Researcher: The surface the binder covers is a stretch of helices and loops, mixing hydrophobic and charged side chains, on a DUF6362 domain-containing protein from Alphaproteobacteria.

The target is: METSVPDQILARLTEAVEVIAVTGKGDGPRAVLASWPECQGKIARRRRTYPPRAISRAEEAITWFSLIEDPDARRALQFEVMCKAGGGKFSRICEKYGWKRSTVTSRNKAVLRRLAKRLGEESPVDH

The starting minibinder, 72 residues long, is: QEENKELQKEIEELIEELEKEAKKKTDDFEKFFIYMPIYWLKRILKQETYSSKKLRRRIKKFKEAIEVIKKQ

Predicted structure:
């Protein structure tokens, strides 16, 4: 089964958050993630370390959120990514903020398609 | 050698600017996504052998991201 380019973008963003949640030290990234328990689930079962290639992929992907100019769309996608990375349920975030899950999920997919198009024009895919 | 010192100073200035922007945010979620580039920039500072076109391109991308963050 081949993964679509937007699904590949989502996986890269999810990996970036996972890497930071595991490798981050001190109060910064982990303390912020702890403030959003709805996004957490089975984080303890993820790797404690990551190979250099995963770290390099995360380094590139963390700048991609800035390509989303609409702050509401950016925030909604960031929550979905954080839930995927933490193993939580995005529906719990939607309930918390009064969002219709199907509407937000569809918008997030559209955002991912726009990101994929823009990245294909600006950055070569690492091979 | 002097090029690496200029890059290091530029990275330090980016970190300071990002930390300033993080202080302005009241939302911990928004702070988290500013901390992501801070984390990576600090890693680059610890690796003094970073000197390439790829590193300069990434610094340029971080500068562009900062401008988006400032507009929020």
């Amino acid at each position: 089964m081949e993964t679509s380019v937007p699904d590949q973008i989502l996986a890269r963003l999810t990996e970036a958050v996972e890497v930071i949640a595991v490798t981050g030290k001190g109060d910064g990234p982990r303390a912020v993630l702890a403030s959003w328990p709805e996004c957490q689930g089975k984080i303890a079962r993820r790797r404690r370390t990551y190979p250099p290639r995963a770290i390099s992929r995360a380094e590139e992907a963390i700048t991609w959120f800035s390509l989303i100019e609409d702050p509401d769309a950016r925030r909604a996608l960031q929550f979905e990514v954080m839930c995927k990375a933490g193993g939580g349920k995005f529906s719990r975030i939607c309930e918390k903020y009064g969002w219709k899950r199907s509407t937000v999920t569809s918008r997030n997919k559209a955002v991912l398609r726009r990101l994929a198009k823009r990245l294909g024009e600006e950055s070569p895919v690492d091979h | 050698q002097e090029e690496n010192k200029e890059l290091q100073k530029e990275i330090e200035e980016l970190i300071e600017e990002l930390e300033k922007e993080a202080k302005k945010k009241t939302d911990d979620f928004e702070k988290f996504f500013i901390y992501m580039p801070i984390y990576w920039l600090k890693r680059i500072l610890k690796q003094e052998t970073y000197s390439s076109k790829k590193l300069r391109r990434r610094i340029k991308k971080f500068k562009e991201a900062i401008e988006v963050i400032k507009k929020q």

Modeller: Every structure and binding effect here is computed, not measured. All mutations are in the binder, and each trial is compared with the current lead, initially the starting design.

Researcher: Can I order Tyr50→Trp with Phe62→Met without losing binding?

Modeller: Yes, predicted binding holds about steady, though neither design settles into a reliable position on the target. These loop and helix 3 mutations therefore leave no contacts to interpret, and neither is kept.

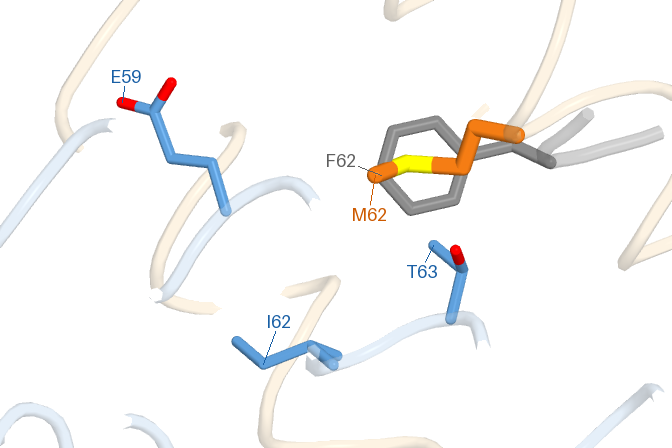
Phe62→Met near target Glu59, Ile62 and Thr63, with the old side chain gray, the new one orange and target residues blue. These views use one predicted model apiece and draw its polar contacts as dashes; the description keeps to bonds found in a majority of the models.

Researcher: Is Ile44→Leu with Gln47→Arg a gain, a loss or neutral?

Modeller: A predicted gain, and both enter the current lead. The binder now has a defined position: loop residue Arg47 lies against target Ile55 and forms a salt bridge with target Glu59, which Leu44 in helix 2 grazes. Charge pairing may help, but the mutations' effects can't be separated.

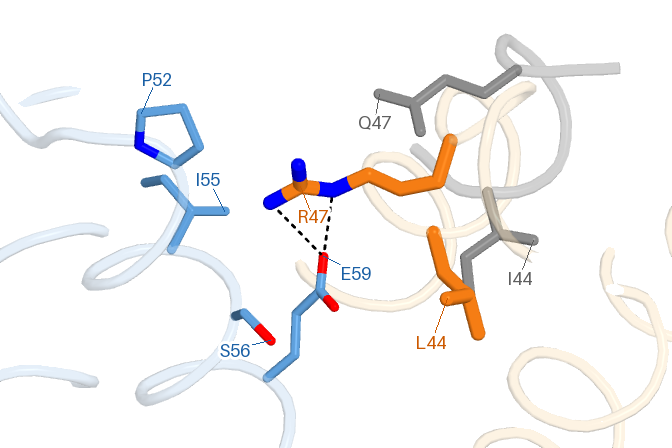
Gln47→Arg and Ile44→Leu near target Ile55 and Glu59.

Researcher: Tell me whether Arg43→Tyr affects binding.

Modeller: It seems to: predicted binding weakens, so arginine stays. In helix 2 it rests on target Ile55, whereas with tyrosine the binder's placement becomes uncertain. A rigid ring may fit less readily than a flexible, charged chain.

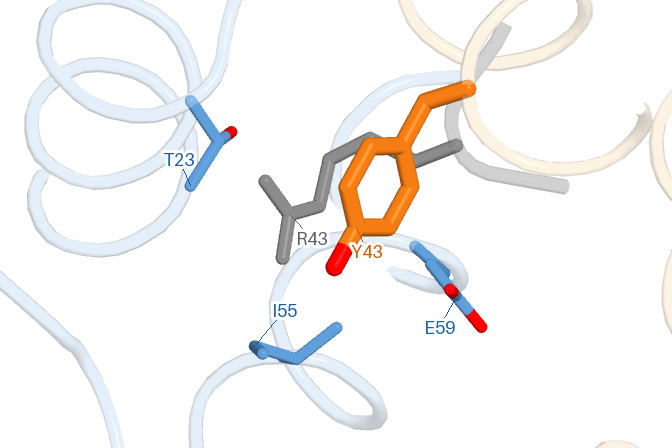
Arg43→Tyr near target Thr23, Ile55 and Glu59.

Researcher: What's the outcome of Phe29→Met with Glu30→Val?

Modeller: A predicted reduction, so both are dropped. Phe29, in helix 2, nestles among target Trp36, Arg75, Gln78, Phe79 and Met82. Methionine keeps all but Arg75, and valine gives up Glu30's light touch on that same arginine. Binder Arg58 also loses its hydrogen bond to target Ser56. Either mutation could be responsible.

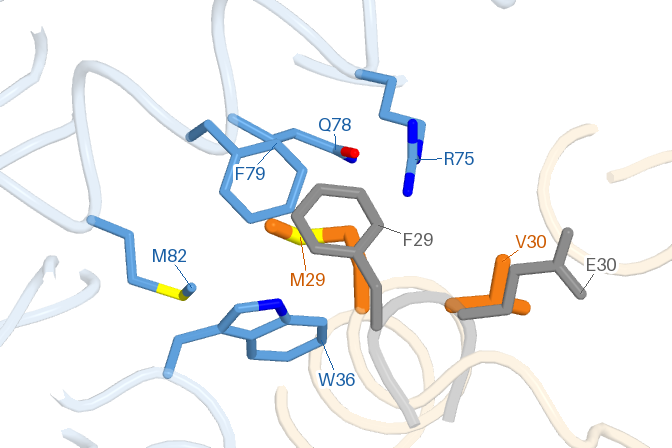
Phe29→Met and Glu30→Val near target Trp36, Arg75 and Phe79.

Researcher: Is Trp40→Phe bad news for binding?

Modeller: No, predicted binding rises sharply, and Phe40 joins the current lead. This helix 2 ring still meets target Val19, Ile20, Ala58, Glu59 and Ile62, releasing only Ile55. Binder Phe32 now reaches target Ile20, and binder Met36 reaches target Ala16, suggesting that the smaller ring lets the helix seat more snugly.

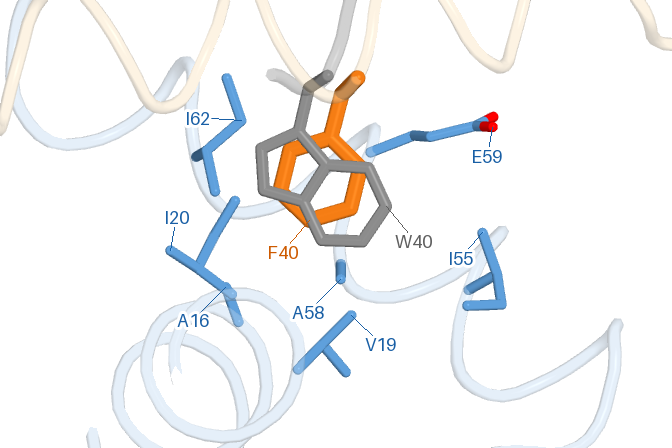
Trp40→Phe near target Val19, Ile20, Ile55 and Ile62.

Researcher: Could I order Arg58→Asn with Gln72→Tyr and keep binding?

Modeller: No, binding is expected to drop steeply, so neither stays. Arg58, in helix 3, hydrogen-bonds to the backbone of target Ser56, pairs with Glu59 and leans on Glu60. Short, neutral asparagine only brushes Glu59. At the binder's tip, Tyr72 adds a hydrogen bond to target Arg74. Losing arginine's reach and charge is the likelier cause, though it isn't isolated.

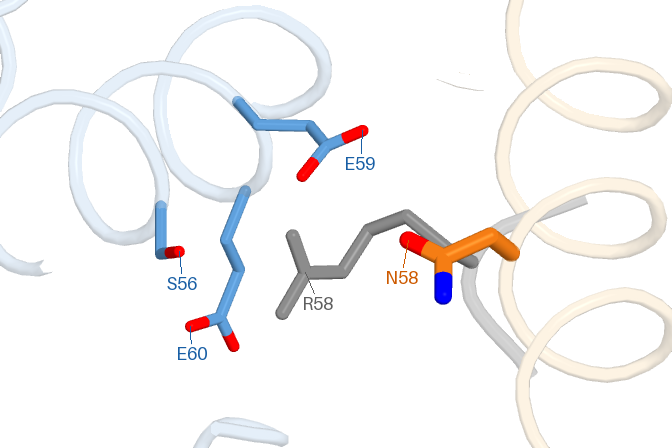
Arg58→Asn near target Ser56, Glu59 and Glu60.

Researcher: How would you label Phe33→Lys?

Modeller: A large predicted loss, and it is discarded. Phe33, in helix 2, sits against target Phe65, Gln78 and Met82; with lysine, the binder has no dependable placement. Burying a charge in that largely nonpolar patch is probably costly.

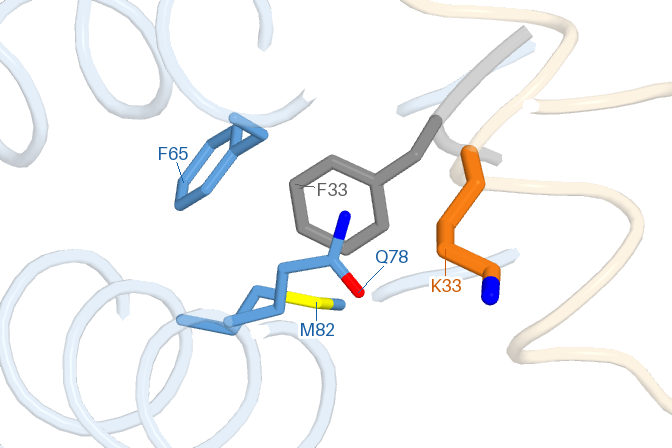
Phe33→Lys near target Phe65, Gln78 and Met82.

Researcher: Does Phe29→Gly with Val68→Leu affect binding?

Modeller: It seems to: predicted binding weakens greatly, and the current lead stands. Glycine scarcely reaches target Trp36, Phe79 and Met82, where the ring was well packed. Leu68, in helix 3, keeps target Ser66 and adds Arg74, but binder Tyr50 loses its hydrogen bond to target Glu59. The vacated ring site is a plausible cause, though both mutations may contribute.

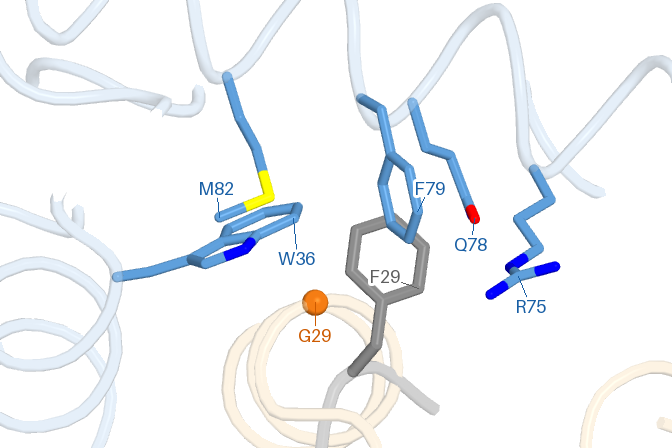
Phe29→Gly near target Trp36, Phe79 and Met82.

Researcher: What comes of Glu64→Arg?

Modeller: A reduction in predicted binding, so Glu64 remains. It has no lasting target contact from helix 3, while arginine reaches target Leu67. Binder Lys61 gains a salt bridge to target Glu60, but binder Arg47 and Tyr50 lose their polar links to target Glu59. The new contacts may come at the expense of better ones.

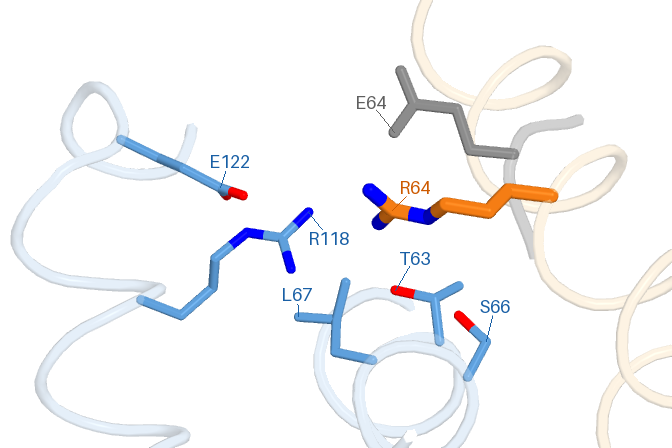
Glu64→Arg near target Thr63, Ser66 and Leu67.

Researcher: Does Phe32→Lys spell trouble?

Modeller: No, predicted binding rises, and the current lead takes Lys32. The helix 2 phenylalanine touches target Val17, Ile20, Pro29, Val32 and Leu33. Lysine instead lies along target Ala31 and Val32 and hydrogen-bonds to Ser35, while binder Glu30 gains a salt bridge to target Arg75. This site can apparently use a nonpolar stem with a polar tip.

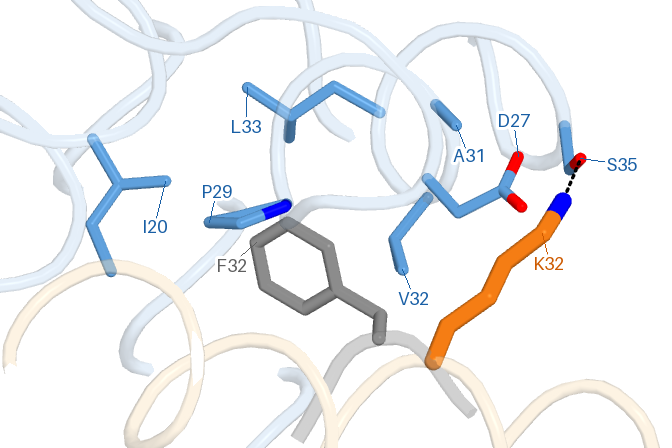
Phe32→Lys near target Ala31, Val32 and Ser35.

Researcher: Can I order Leu44→Gln without worrying about binding?

Modeller: No, predicted binding falls heavily, so leucine stays. It only grazes target Glu59, and glutamine makes no persistent contact, which hardly explains so large a drop. But binder Tyr50 also lets go of target Glu59, and binder Lys54 of target Ser56. Leucine may support the neighbouring loop.

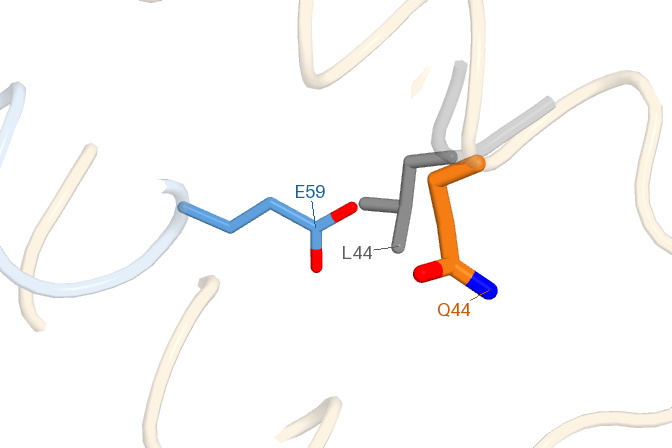
Leu44→Gln near target Glu59.

Researcher: Gain, loss or neutral for Phe33→Met with Lys54→Val?

Modeller: Neutral in the predictions, and neither is adopted. Met33 keeps target Gln78 and Met82 but misses Phe65, while Val54 in helix 3 gives up the hydrogen bond to target Ser56. Position 33 seems to tolerate another hydrophobic side chain, although the mutations could offset each other.

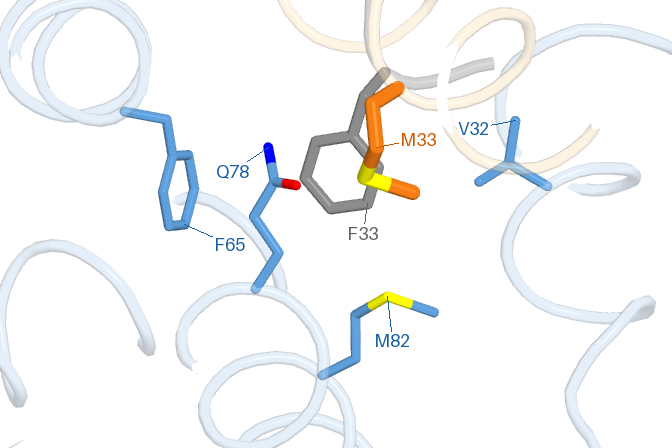
Phe33→Met near target Phe65, Gln78 and Met82.

Researcher: Tell me whether Phe33→Trp with Tyr39→Leu changes binding.

Modeller: It seems to: predicted binding improves, and both pass into the current lead. Trp33 puts a broader ring against the same target Phe65, Gln78 and Met82. In the same helix, Leu39 keeps target Ile20 but trades Gly24 and a hydrogen bond to Thr23 for contact with Asp27. Better nonpolar fit is plausible, but neither mutation can take sole credit.

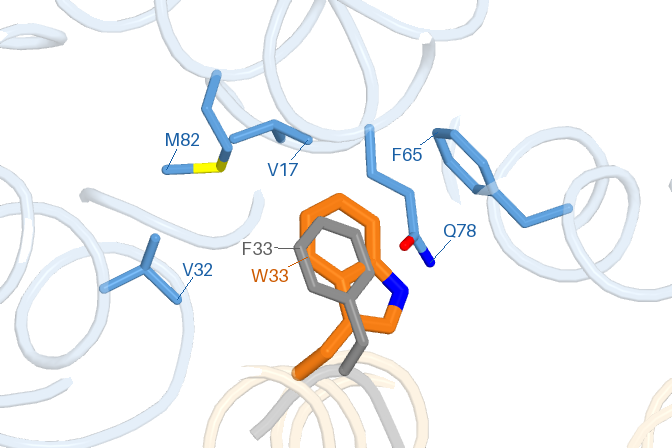
Phe33→Trp near target Phe65, Gln78 and Met82.

Researcher: What's the binding outcome of Lys61→Asn?

Modeller: A predicted reduction, so it is set aside. From helix 3, Lys61 forms a salt bridge with target Glu122, whereas asparagine just skims target Glu60 and Thr63. It probably lacks the length and charge this spot favors.

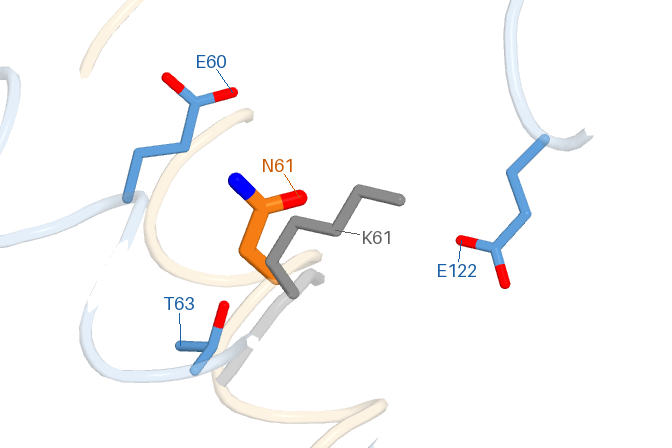
Lys61→Asn near target Glu60, Thr63 and Glu122.

Researcher: On the current lead, is Arg43→Tyr bad news?

Modeller: Yes, predicted binding suffers, and arginine is retained. It now rests on target Thr23, while tyrosine lies against Ile55, and binder Phe40 loses target Ala16. Arginine is preferred in both backgrounds, though the contacts don't clearly show why.

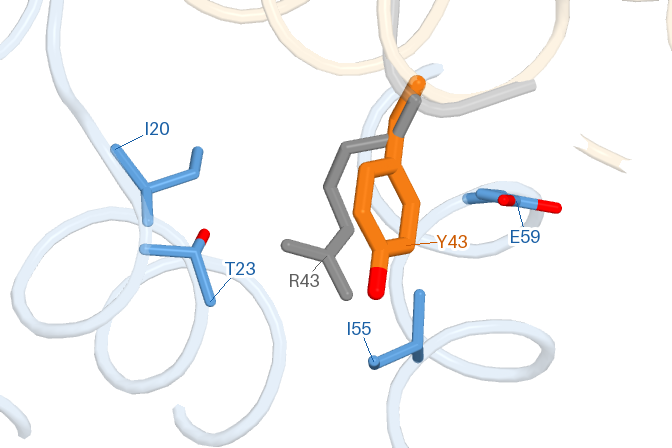
Arg43→Tyr near target Thr23 and Ile55.

Researcher: Could I order Lys61→Asn with Ala65→Pro and keep binding?

Modeller: No, binding is expected to fall sharply, so both are left out. Asn61 rests on target Glu60, forfeiting the Glu122 salt bridge, and Pro65 touches target Thr63 as alanine does. The drop exceeds that for Asn61 alone, which points to the proline in helix 3.

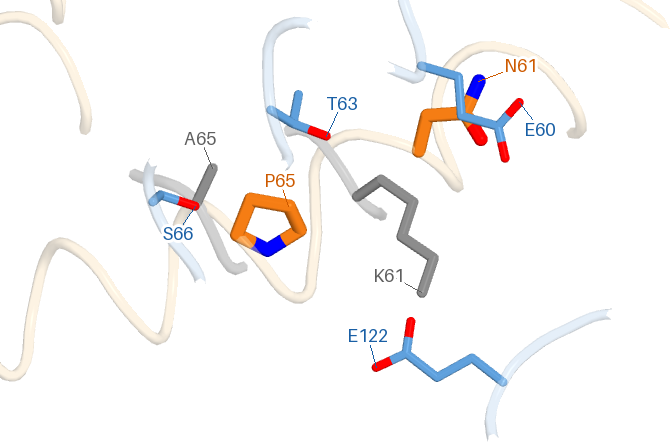
Ala65→Pro and Lys61→Asn near target Glu60, Thr63 and Glu122.

Researcher: And how would you label Ala65→Pro alone?

Modeller: A large predicted loss, so alanine stays and proline alone suffices for a steep drop. Contact with target Thr63 survives, so that doesn't explain it. Proline cannot donate a backbone hydrogen bond and probably strains helix 3.

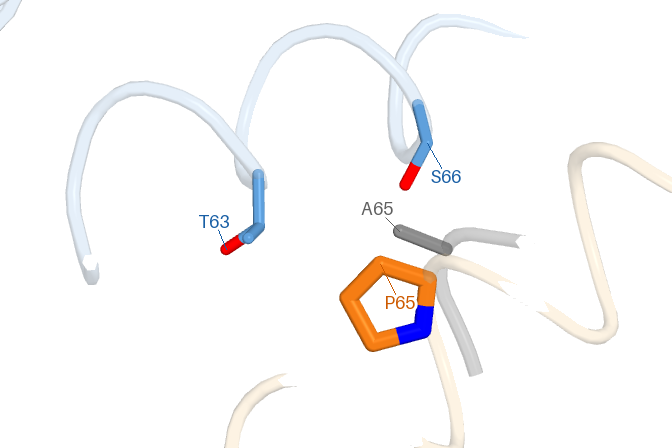
Ala65→Pro near target Thr63 and Ser66.

Researcher: Which design comes out best overall?

Modeller: The one carrying Phe32→Lys, Phe33→Trp, Tyr39→Leu, Trp40→Phe, Ile44→Leu and Gln47→Arg. Its modelled interface is confident, and its predicted binding is far better than the starting design's.

Its sequence is: QEENKELQKEIEELIEELEKEAKKKTDDFEKKWIYMPILFLKRLLKRETYSSKKLRRRIKKFKEAIEVIKKQ

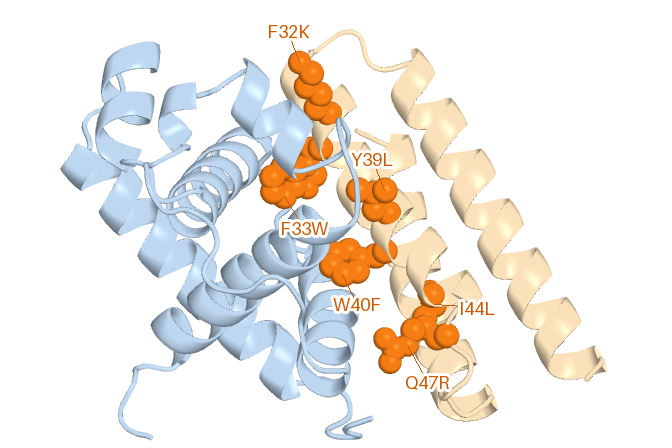
The whole final complex, with the target pale blue, the binder pale orange and side chains that differ from the start as orange spheres.

Researcher: So what does this target want from a binder?

Modeller: The predictions favor a hydrophobic face on binder helix 2: Phe29 against target Trp36 and Phe79, a large nonpolar residue at 33 against target Phe65 and Met82, and phenylalanine rather than tryptophan at 40 against target Ile20 and Ile62. Binder Met36 and Leu39 continue that face, while position 32 does better with lysine, reaching target Ser35.

They also favor long, positive side chains on helix 3, with Arg58 meeting target Glu59 and Lys61 meeting target Glu122. Binder Arg43 and Leu44 are worth keeping despite their modest contacts. The predictions argue against lysine at binder position 33, tyrosine at 43, glutamine at 44, asparagine at 61, arginine at 64 and proline at 65 and, less certainly because those mutations came in pairs, against shrinking Phe29 or Arg58.